The target was bacterial L-rhamnose mutarotase: MLRKAFVMSVFPDSHDEYQRRHNPIWPELAEVLKNHGAHHYSIFLDKQRNLLFGYVEVESEARWEAIAQTDVCQRWWKHMGDVMPSNPDNSPISDALDPVFYLD

The starting antibody Fv, numbered sequentially along each chain, was: VH: QVQLVQSGAEVKKPGSSVKVSCKASGGTSTKYIISWVRQAPGQGLEYLGWIRVHHDYAKYNEKFKGRVTITADKSTSTAYMELSSLRSEDTAVYYCARHPDYNSDDEDEDYYWGQGTMVTVSS VL: DVVMTQSPLSLPVTLGQPASISCRSSQSLLGYNGISYLYWFQQRPGQSPRRLIYKVSNRDSGVPDRFSGSGSGTDFTLKISRVEAEDVGVYYCMQQRKSLATFGQGTKLEIK

A model of the two together, with the target as the first chain:
Amino acid sequence: MLRKAFVMSVFPDSHDEYQRRHNPIWPELAEVLKNHGAHHYSIFLDKQRNLLFGYVEVESEARWEAIAQTDVCQRWWKHMGDVMPSNPDNSPISDALDPVFYLD
Amino acid sequence: QVQLVQSGAEVKKPGSSVKVSCKASGGTSTKYIISWVRQAPGQGLEYLGWIRVHHDYAKYNEKFKGRVTITADKSTSTAYMELSSLRSEDTAVYYCARHPDYNSDDEDEDYYWGQGTMVTVSS
Amino acid sequence: DVVMTQSPLSLPVTLGQPASISCRSSQSLLGYNGISYLYWFQQRPGQSPRRLIYKVSNRDSGVPDRFSGSGSGTDFTLKISRVEAEDVGVYYCMQQRKSLATFGQGTKLEIK
Repeated sequence: MLRKAFVMSVFPDSHDEYQRRHNPIWPELAEVLKNHGAHHYSIFLDKQRNLLFGYVEVESEARWEAIAQTDVCQRWWKHMGDVMPSNPDNSPISDALDPVFYLD
Repeated sequence: QVQLVQSGAEVKKPGSSVKVSCKASGGTSTKYIISWVRQAPGQGLEYLGWIRVHHDYAKYNEKFKGRVTITADKSTSTAYMELSSLRSEDTAVYYCARHPDYNSDDEDEDYYWGQGTMVTVSS
Repeated sequence: DVVMTQSPLSLPVTLGQPASISCRSSQSLLGYNGISYLYWFQQRPGQSPRRLIYKVSNRDSGVPDRFSGSGSGTDFTLKISRVEAEDVGVYYCMQQRKSLATFGQGTKLEIK
């Protein structure tokens, strides 16, 4: 499996709402993620800097990228747009992080 | 219809600051973006940054490196752009523009422009 | 940064003849929703800019049907089927695939 990490932002007044919406995420979204081979998906909040650090293990880059084109993911992104900065297509503003250490 | 009226022309010395206002009238939307664009004499359009008014969240063109501040006052329907540490190359017409917020279902709504504010920086 | 490159930068045209302006982006403007975030603006002499075309090919209200936009990916075109005197001005492409927009250099359309 491939390990992916990324950083996003959340609005300063939206920390609790972001957390509430992910606990739980929509059942449909959880199913799409699993069916596209996403595993061990975690998101961590830095409250002081308003940053979200995501980590996920994926079976395939292509299947991971295909999630973005699903109706469920696009509806989720639009739903999240009032709590976090996003691009005009509603995708989160996100930067990939480089791996620097791993221990089994 | 939305109309955007900007503050009047300004003549400034190098090293000073300018604050341009953009007052909106009309319209019914509460979720919109105010963008700021400038045009130096004889030159093209350059994007300074924007504010998502509903969230009071601004994003800036990195070229300006903290010299630009964009704010909005919902109670007066007025956005502001402040540019500090002025240089002669900041001489330009500064435009505000209003368009729908990214999450809006109004993707095809018109893009409204202010009349422009001439800022001249000279010693 | 998404760099927008227009061609030509100067476009003298005879009245009644067609005109075509090319715009190329350094990155794809295709969003995850299948929409390309490419826009065209017109600036007549002494006026504020005005949006002509949004999302590649959609004309704004009041824009004559002699204006059309096309393209995909990184290559886009604005066409004017028959240039009229009122079309004099500078034309800009703009991307908004990213939250910070960038403009092309502009194309100055003149009647020769």

All structures were computed rather than measured, so every effect on binding should be read as a prediction.

The first step, heavy Tyr57→Leu/Asn103→Thr, ranked worse than the starting design, which remained the current lead. Heavy Tyr57 had rested against target Phe11 and Pro85, whereas the smaller leucine reached only Phe11. Threonine stayed against target Gly81 but lost the asparagine's hydrogen bond to target Asn90. New hydrogen bonds from neighbouring heavy residues apparently did not compensate.

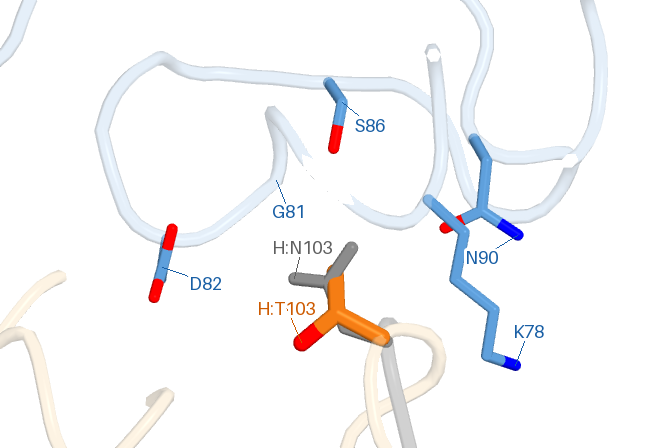
Heavy Asn103→Thr, with the old side chain in gray, the new one in orange, and target residues including Gly81 and Asn90 in blue. In every panel, a dashed line is a polar contact in that particular model; some don't hold up in repeat predictions, and the text doesn't count them.

Heavy Tyr57→Ile/Tyr102→Lys came out far behind in the prediction and was discarded. The tyrosines had covered target Phe11 and Pro85, and target Asn87 and Pro88, respectively. The variant could not be placed reliably on the target, so the loss of aromatic packing was only a plausible explanation.

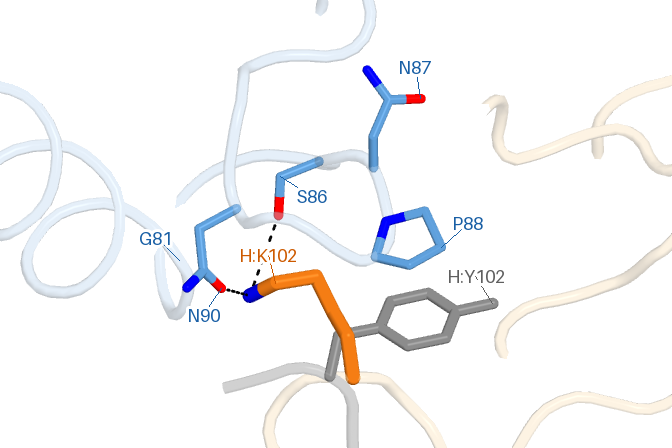
Heavy Tyr102→Lys beside target Ser86, Asn87 and Pro88.

Heavy Arg52→Leu/His99→Ala gave a better predicted binder and became the current lead. Arginine had donated a hydrogen bond to the backbone of target Gly81; leucine instead met target Phe11, a suitable partner for a nonpolar side chain. Heavy Trp50 and Lys59 also settled against target Ile93, and the light Ser99 backbone bonded to target Asn87, although heavy His55 let go of target Asp82. Heavy position 99 had no persistent contact before or after, and its contribution could not be separated.

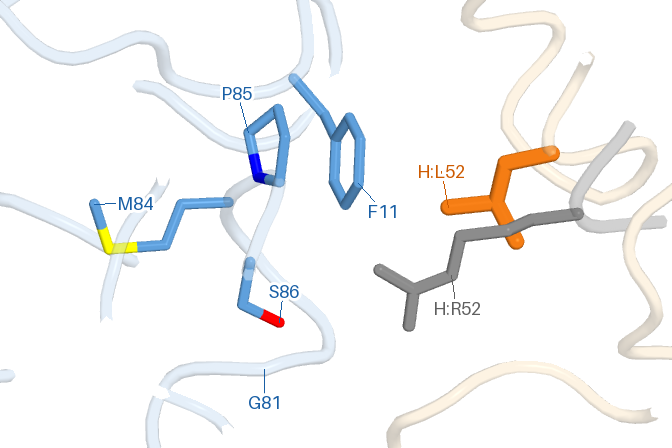
Heavy Arg52→Leu near target Phe11, Gly81 and Pro85.

Heavy Asp56→Gly/Asp101→Ser was expected to enhance affinity and was carried forward. Neither position engaged the target steadily in either form. Elsewhere, light Lys98 gained contact with target Asn87, while heavy Tyr57 left target Phe11 and heavy Lys59 left target Ile93. These shifts did not explain the gain, though shedding negative charge may have suited a site bearing several aspartates.

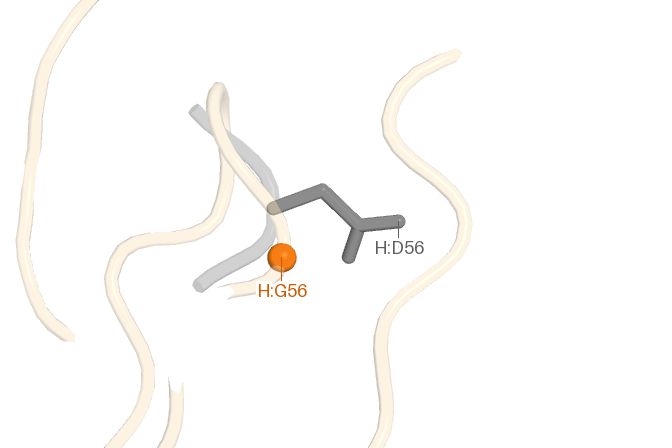
Heavy Asp56→Gly, with no target residue near enough to be drawn.

With heavy Tyr102→Ser/light Gly31→Tyr, the design ranked far worse, and the current lead stood. No dependable model of the complex emerged. Serine removed the ring that had lain against target Asn87 and Pro88, while tyrosine added bulk where glycine had just grazed target Asp89. Either lost packing or crowding could have been responsible.

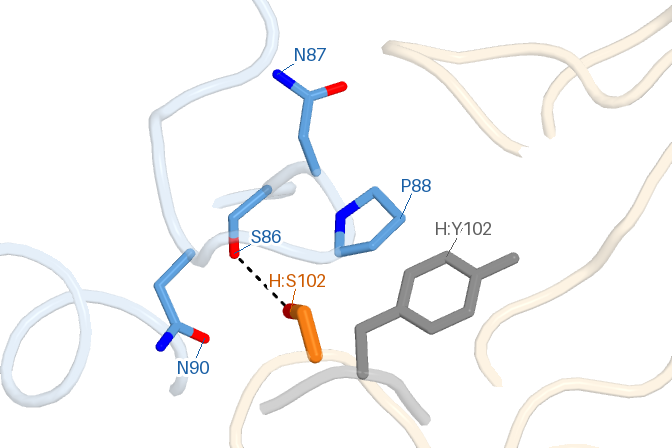
Heavy Tyr102→Ser alongside target Asn87, Pro88 and Asn90.

Light Tyr32→Phe/Arg97→Asn was expected to hurt and was not kept. Phenylalanine preserved the tyrosine's packing against target Ala68, Trp77 and Ser91, along with its backbone hydrogen bonds to target Gln74 and Asp89. The short, neutral asparagine, however, gave up the arginine's salt bridge to target Asp89 and only brushed target Asn87 and Pro88. The missing charge pair seemed the likelier cause.

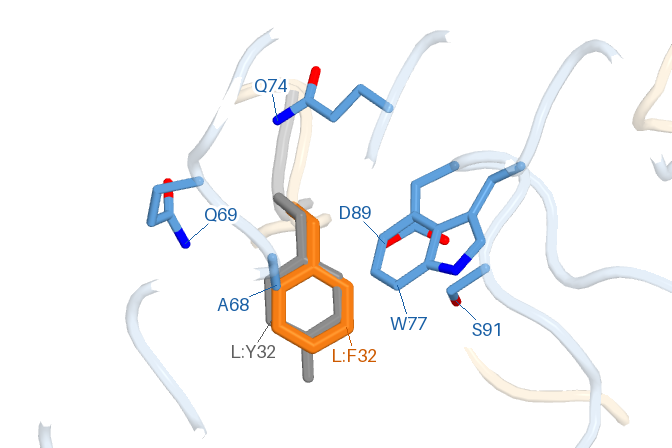
Light Tyr32→Phe among target Ala68, Gln74, Trp77, Asp89 and Ser91.

Heavy Tyr102→Asp/light Tyr32→Arg produced a much poorer predicted binder and was set aside. Charged groups replaced the rings that had covered target Asn87 and Pro88 from the heavy chain and target Ala68, Trp77 and Ser91 from the light chain. Burying charge without a partner is costly, but with no trustworthy binding arrangement to inspect, this reason remained conjecture.

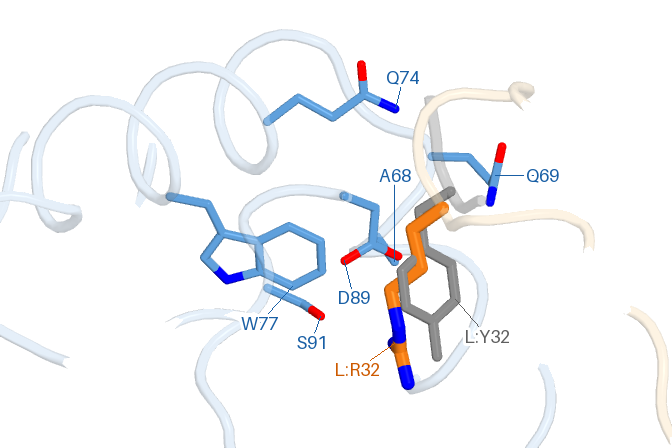
Light Tyr32→Arg with target Ala68, Trp77 and Asp89.

The pair heavy Asn103→Asp/light Ser99→Phe came out behind in the prediction and was dropped. Asparagine had touched target Gly81 and hydrogen-bonded to the backbone of target Lys78. Aspartate held neither contact, perhaps because a carboxylate cannot donate a hydrogen bond as an amide does. Phenylalanine retained the serine's backbone bond to target Asn87 and its contact with target Ile93, which pointed tentatively to the heavy replacement.

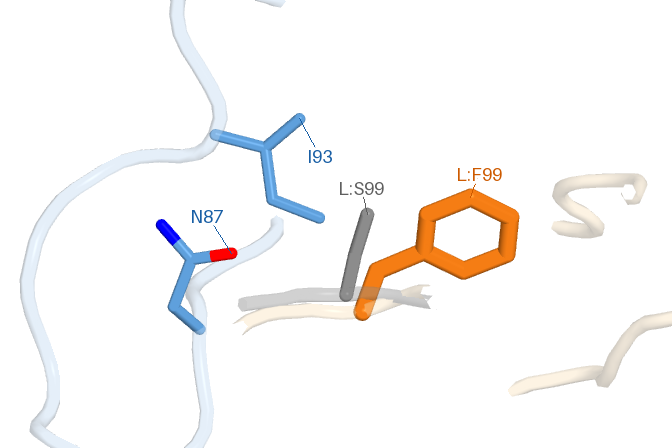
Light Ser99→Phe next to target Asn87 and Ile93.

Heavy Asn103→Thr/light Tyr37→Ala was expected to reduce affinity, leaving the current lead in place. Threonine lost the asparagine's hold on target Lys78 and Gly81 and merely skimmed target Pro88 and Asn90. Light Tyr37 had lain against target Pro88 and Asp89 and bonded to the Pro88 backbone, whereas alanine appeared too short to reach them. Both losses may have mattered.

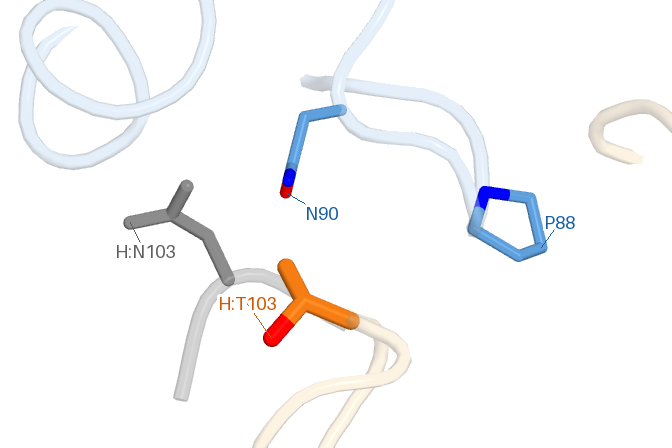
Heavy Asn103→Thr near target Pro88 and Asn90, with the old binder laid onto the new pose.

Heavy Lys31→Asn/light Tyr32→Arg ranked far worse and was rejected. The heavy replacement removed only a glancing contact with target Asp82. Arginine at light 32 still met target Ala68 and Trp77 but lost Ser91, and its backbone bonded to target Gln69 in place of Gln74. The salt bridge from light Arg97 to target Asp89 also disappeared, suggesting that a flexible cation substituted poorly for the ring and disturbed its surroundings.

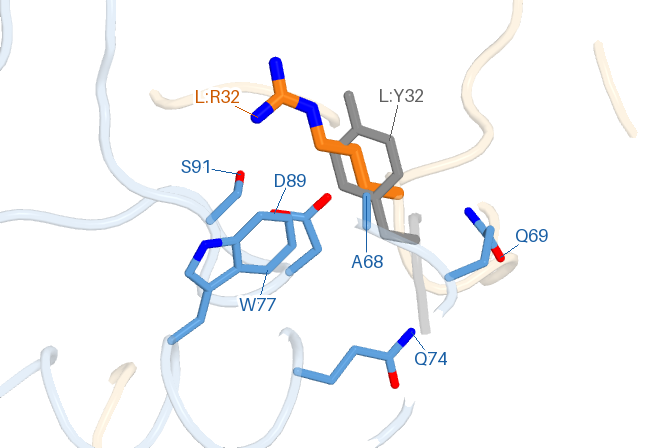
Light Tyr32→Arg amid target Ala68, Gln69, Gln74, Trp77 and Ser91.

Light Asn33→Leu/Ser99→Asp fell far behind in the prediction and was not adopted. Leucine turned a marginal contact with target Gln74 into packing, but aspartate lost the serine's backbone bond to target Asn87 and its contact with target Ile93. Light Tyr32 also lost its backbone bonds to the target. A carboxylate may have been unwelcome beside the nonpolar isoleucine, although the leucine could equally have shifted its own loop.

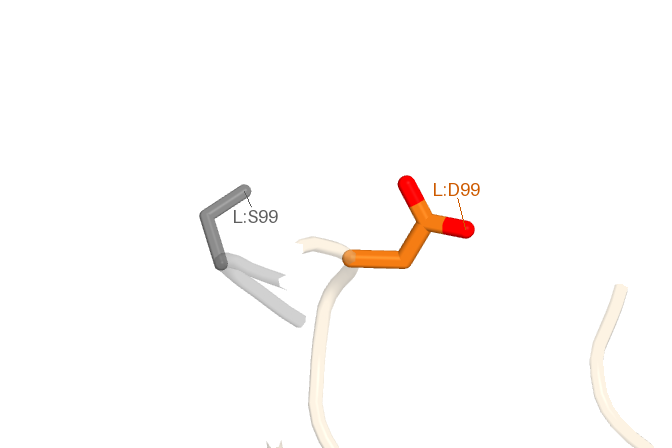
Light Ser99→Asp, with the old binder laid onto the new pose and no target residue close enough to be drawn.

Heavy Tyr102→Trp/Tyr111→Leu came out ahead in the prediction and became the current lead. Tryptophan kept the tyrosine's contacts with target Asn87 and Pro88 and extended them to Ser86, while heavy Lys59 returned to target Ile93. The broader indole probably covered this target loop more fully. Heavy position 111 had no lasting contact in either form, but an indirect contribution was not excluded.

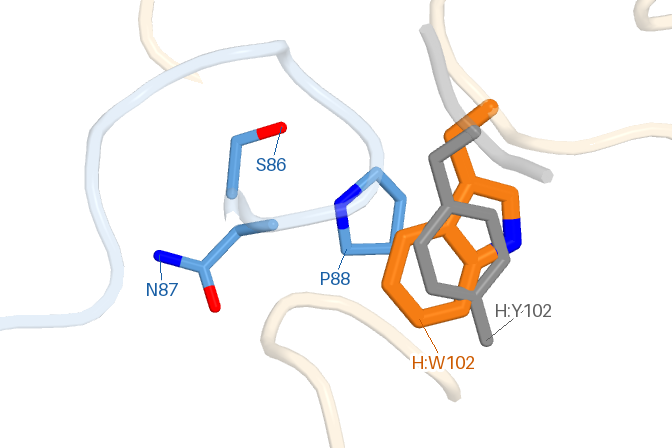
Heavy Tyr102→Trp beside target Ser86, Asn87 and Pro88.

Heavy His55→Tyr/light Tyr37→Gln yielded a poorer predicted binder and was discarded. Both histidine and tyrosine at heavy 55 leaned on target Phe11. Glutamine at light 37 kept target Pro88 but no longer reached Asp89, so losing the broad tyrosine face there offered the more visible explanation, though not an isolated one.

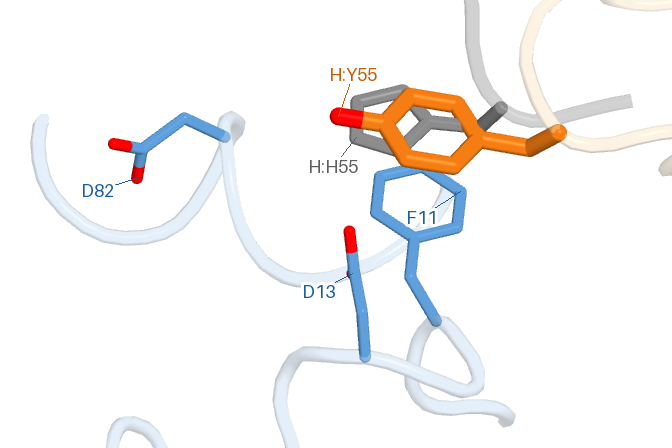
Heavy His55→Tyr near target Phe11, Asp13 and Asp82.

Heavy Leu52→Gln/Asp110→Ser ranked about level with the current lead, which was retained. Glutamine only grazed target Phe11 and Gly81, and heavy position 110 remained without a stable contact. Meanwhile, target Asp82 gained a salt bridge from heavy Lys31 and hydrogen bonds with heavy His55 and Asn103. These polar interactions may have offset the leucine's lost packing on Phe11.

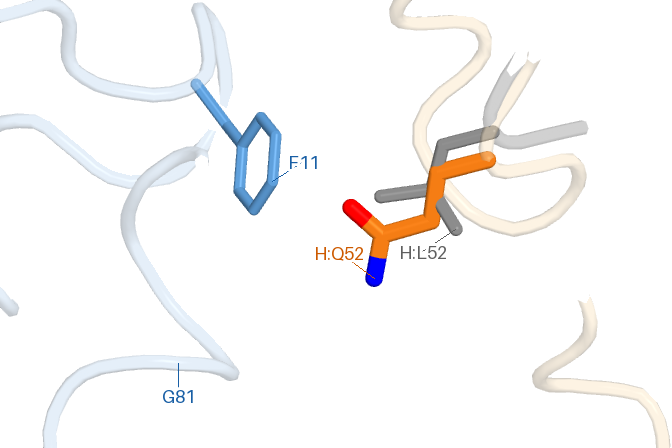
Heavy Leu52→Gln with target Phe11 and Gly81.

Light Tyr32→Val/Lys98→Leu was expected to reduce affinity and was not carried forward. Valine kept the backbone bonds and the contacts with target Ala68 and Trp77, but packed against target Asp89 instead of Ser91. Leucine touched target Asn87 as lysine had. Light Arg97 lost its salt bridge to target Asp89, which, together with the smaller surface at light 32, may have accounted for the decline.

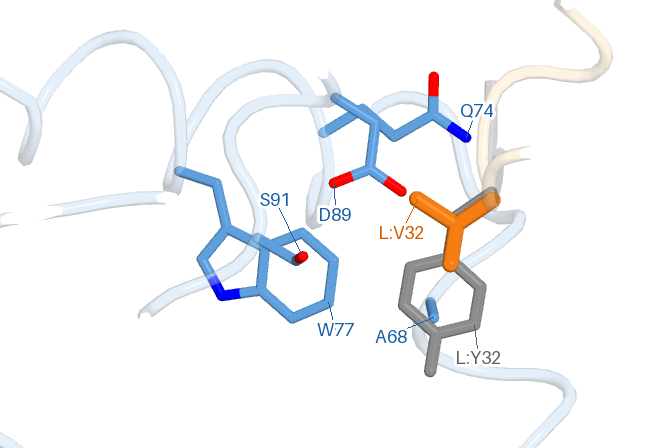
Light Tyr32→Val among target Ala68, Trp77, Asp89 and Ser91.

Heavy Tyr57→Met/light Tyr37→Arg ranked far worse and was set aside. Methionine contacted target Phe11 and Pro85, as the tyrosine did in the current lead. Arginine stayed on target Pro88 and bonded to its backbone but lost target Asp89, and the salt bridge from light Arg97 to that aspartate vanished. Heavy Asn103 also left target Gly81. The added cation may have disrupted the existing arrangement around Asp89.

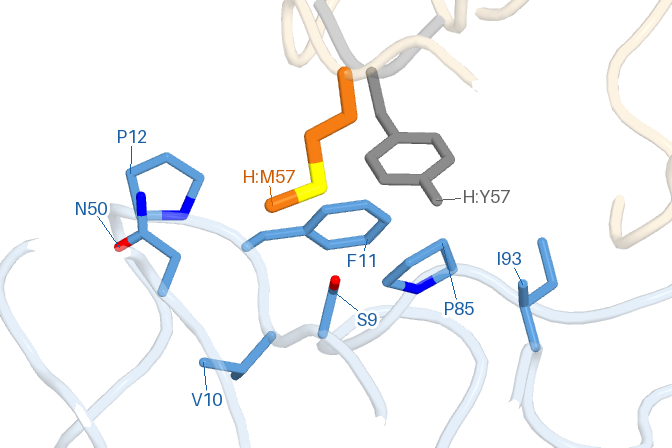
Heavy Tyr57→Met near target Phe11, Pro85 and Ile93.

The best design overall combined heavy Arg52→Leu/Asp56→Gly/His99→Ala/Asp101→Ser/Tyr102→Trp/Tyr111→Leu with an unchanged light chain. It was a far better predicted binder than the start, and its interface was modelled with confidence.

Its sequence was: VH: QVQLVQSGAEVKKPGSSVKVSCKASGGTSTKYIISWVRQAPGQGLEYLGWILVHHGYAKYNEKFKGRVTITADKSTSTAYMELSSLRSEDTAVYYCARAPSWNSDDEDEDLYWGQGTMVTVSS VL: DVVMTQSPLSLPVTLGQPASISCRSSQSLLGYNGISYLYWFQQRPGQSPRRLIYKVSNRDSGVPDRFSGSGSGTDFTLKISRVEAEDVGVYYCMQQRKSLATFGQGTKLEIK

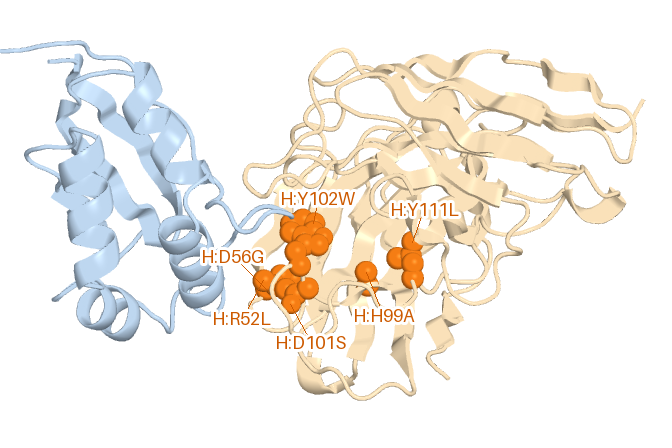
The whole final complex, with the target in pale blue, the binder in pale orange and the side chains that differ from the start as orange spheres.

Taken together, the predictions favored aromatic coverage of the target loop from Ser86 to Asp89. Heavy 102 suited a large ring, preferably tryptophan, and light 37 suited tyrosine. Light 32 fared best as tyrosine, set against target Ala68, Trp77 and Ser91. Among the polar contacts, the models favored arginine at light 97, since every step that broke its salt bridge to target Asp89 ranked worse. They also preferred asparagine at heavy 103, beside target Lys78 and Gly81, and serine at light 99, beside target Asn87 and Ile93. Heavy Leu52, His55 and Tyr57 covered target Phe11, although a design with glutamine at 52 was tolerated, and heavy Trp50 and Lys59 met target Ile93.

The predictions disfavored small or charged residues at heavy 102, arginine or smaller side chains at light 32 and 37, and aspartate at heavy 103 or light 99, while removing the aspartates at heavy 56 and 101 was expected to help. Because every replacement was made as part of a pair, these preferences for individual positions remained inferences.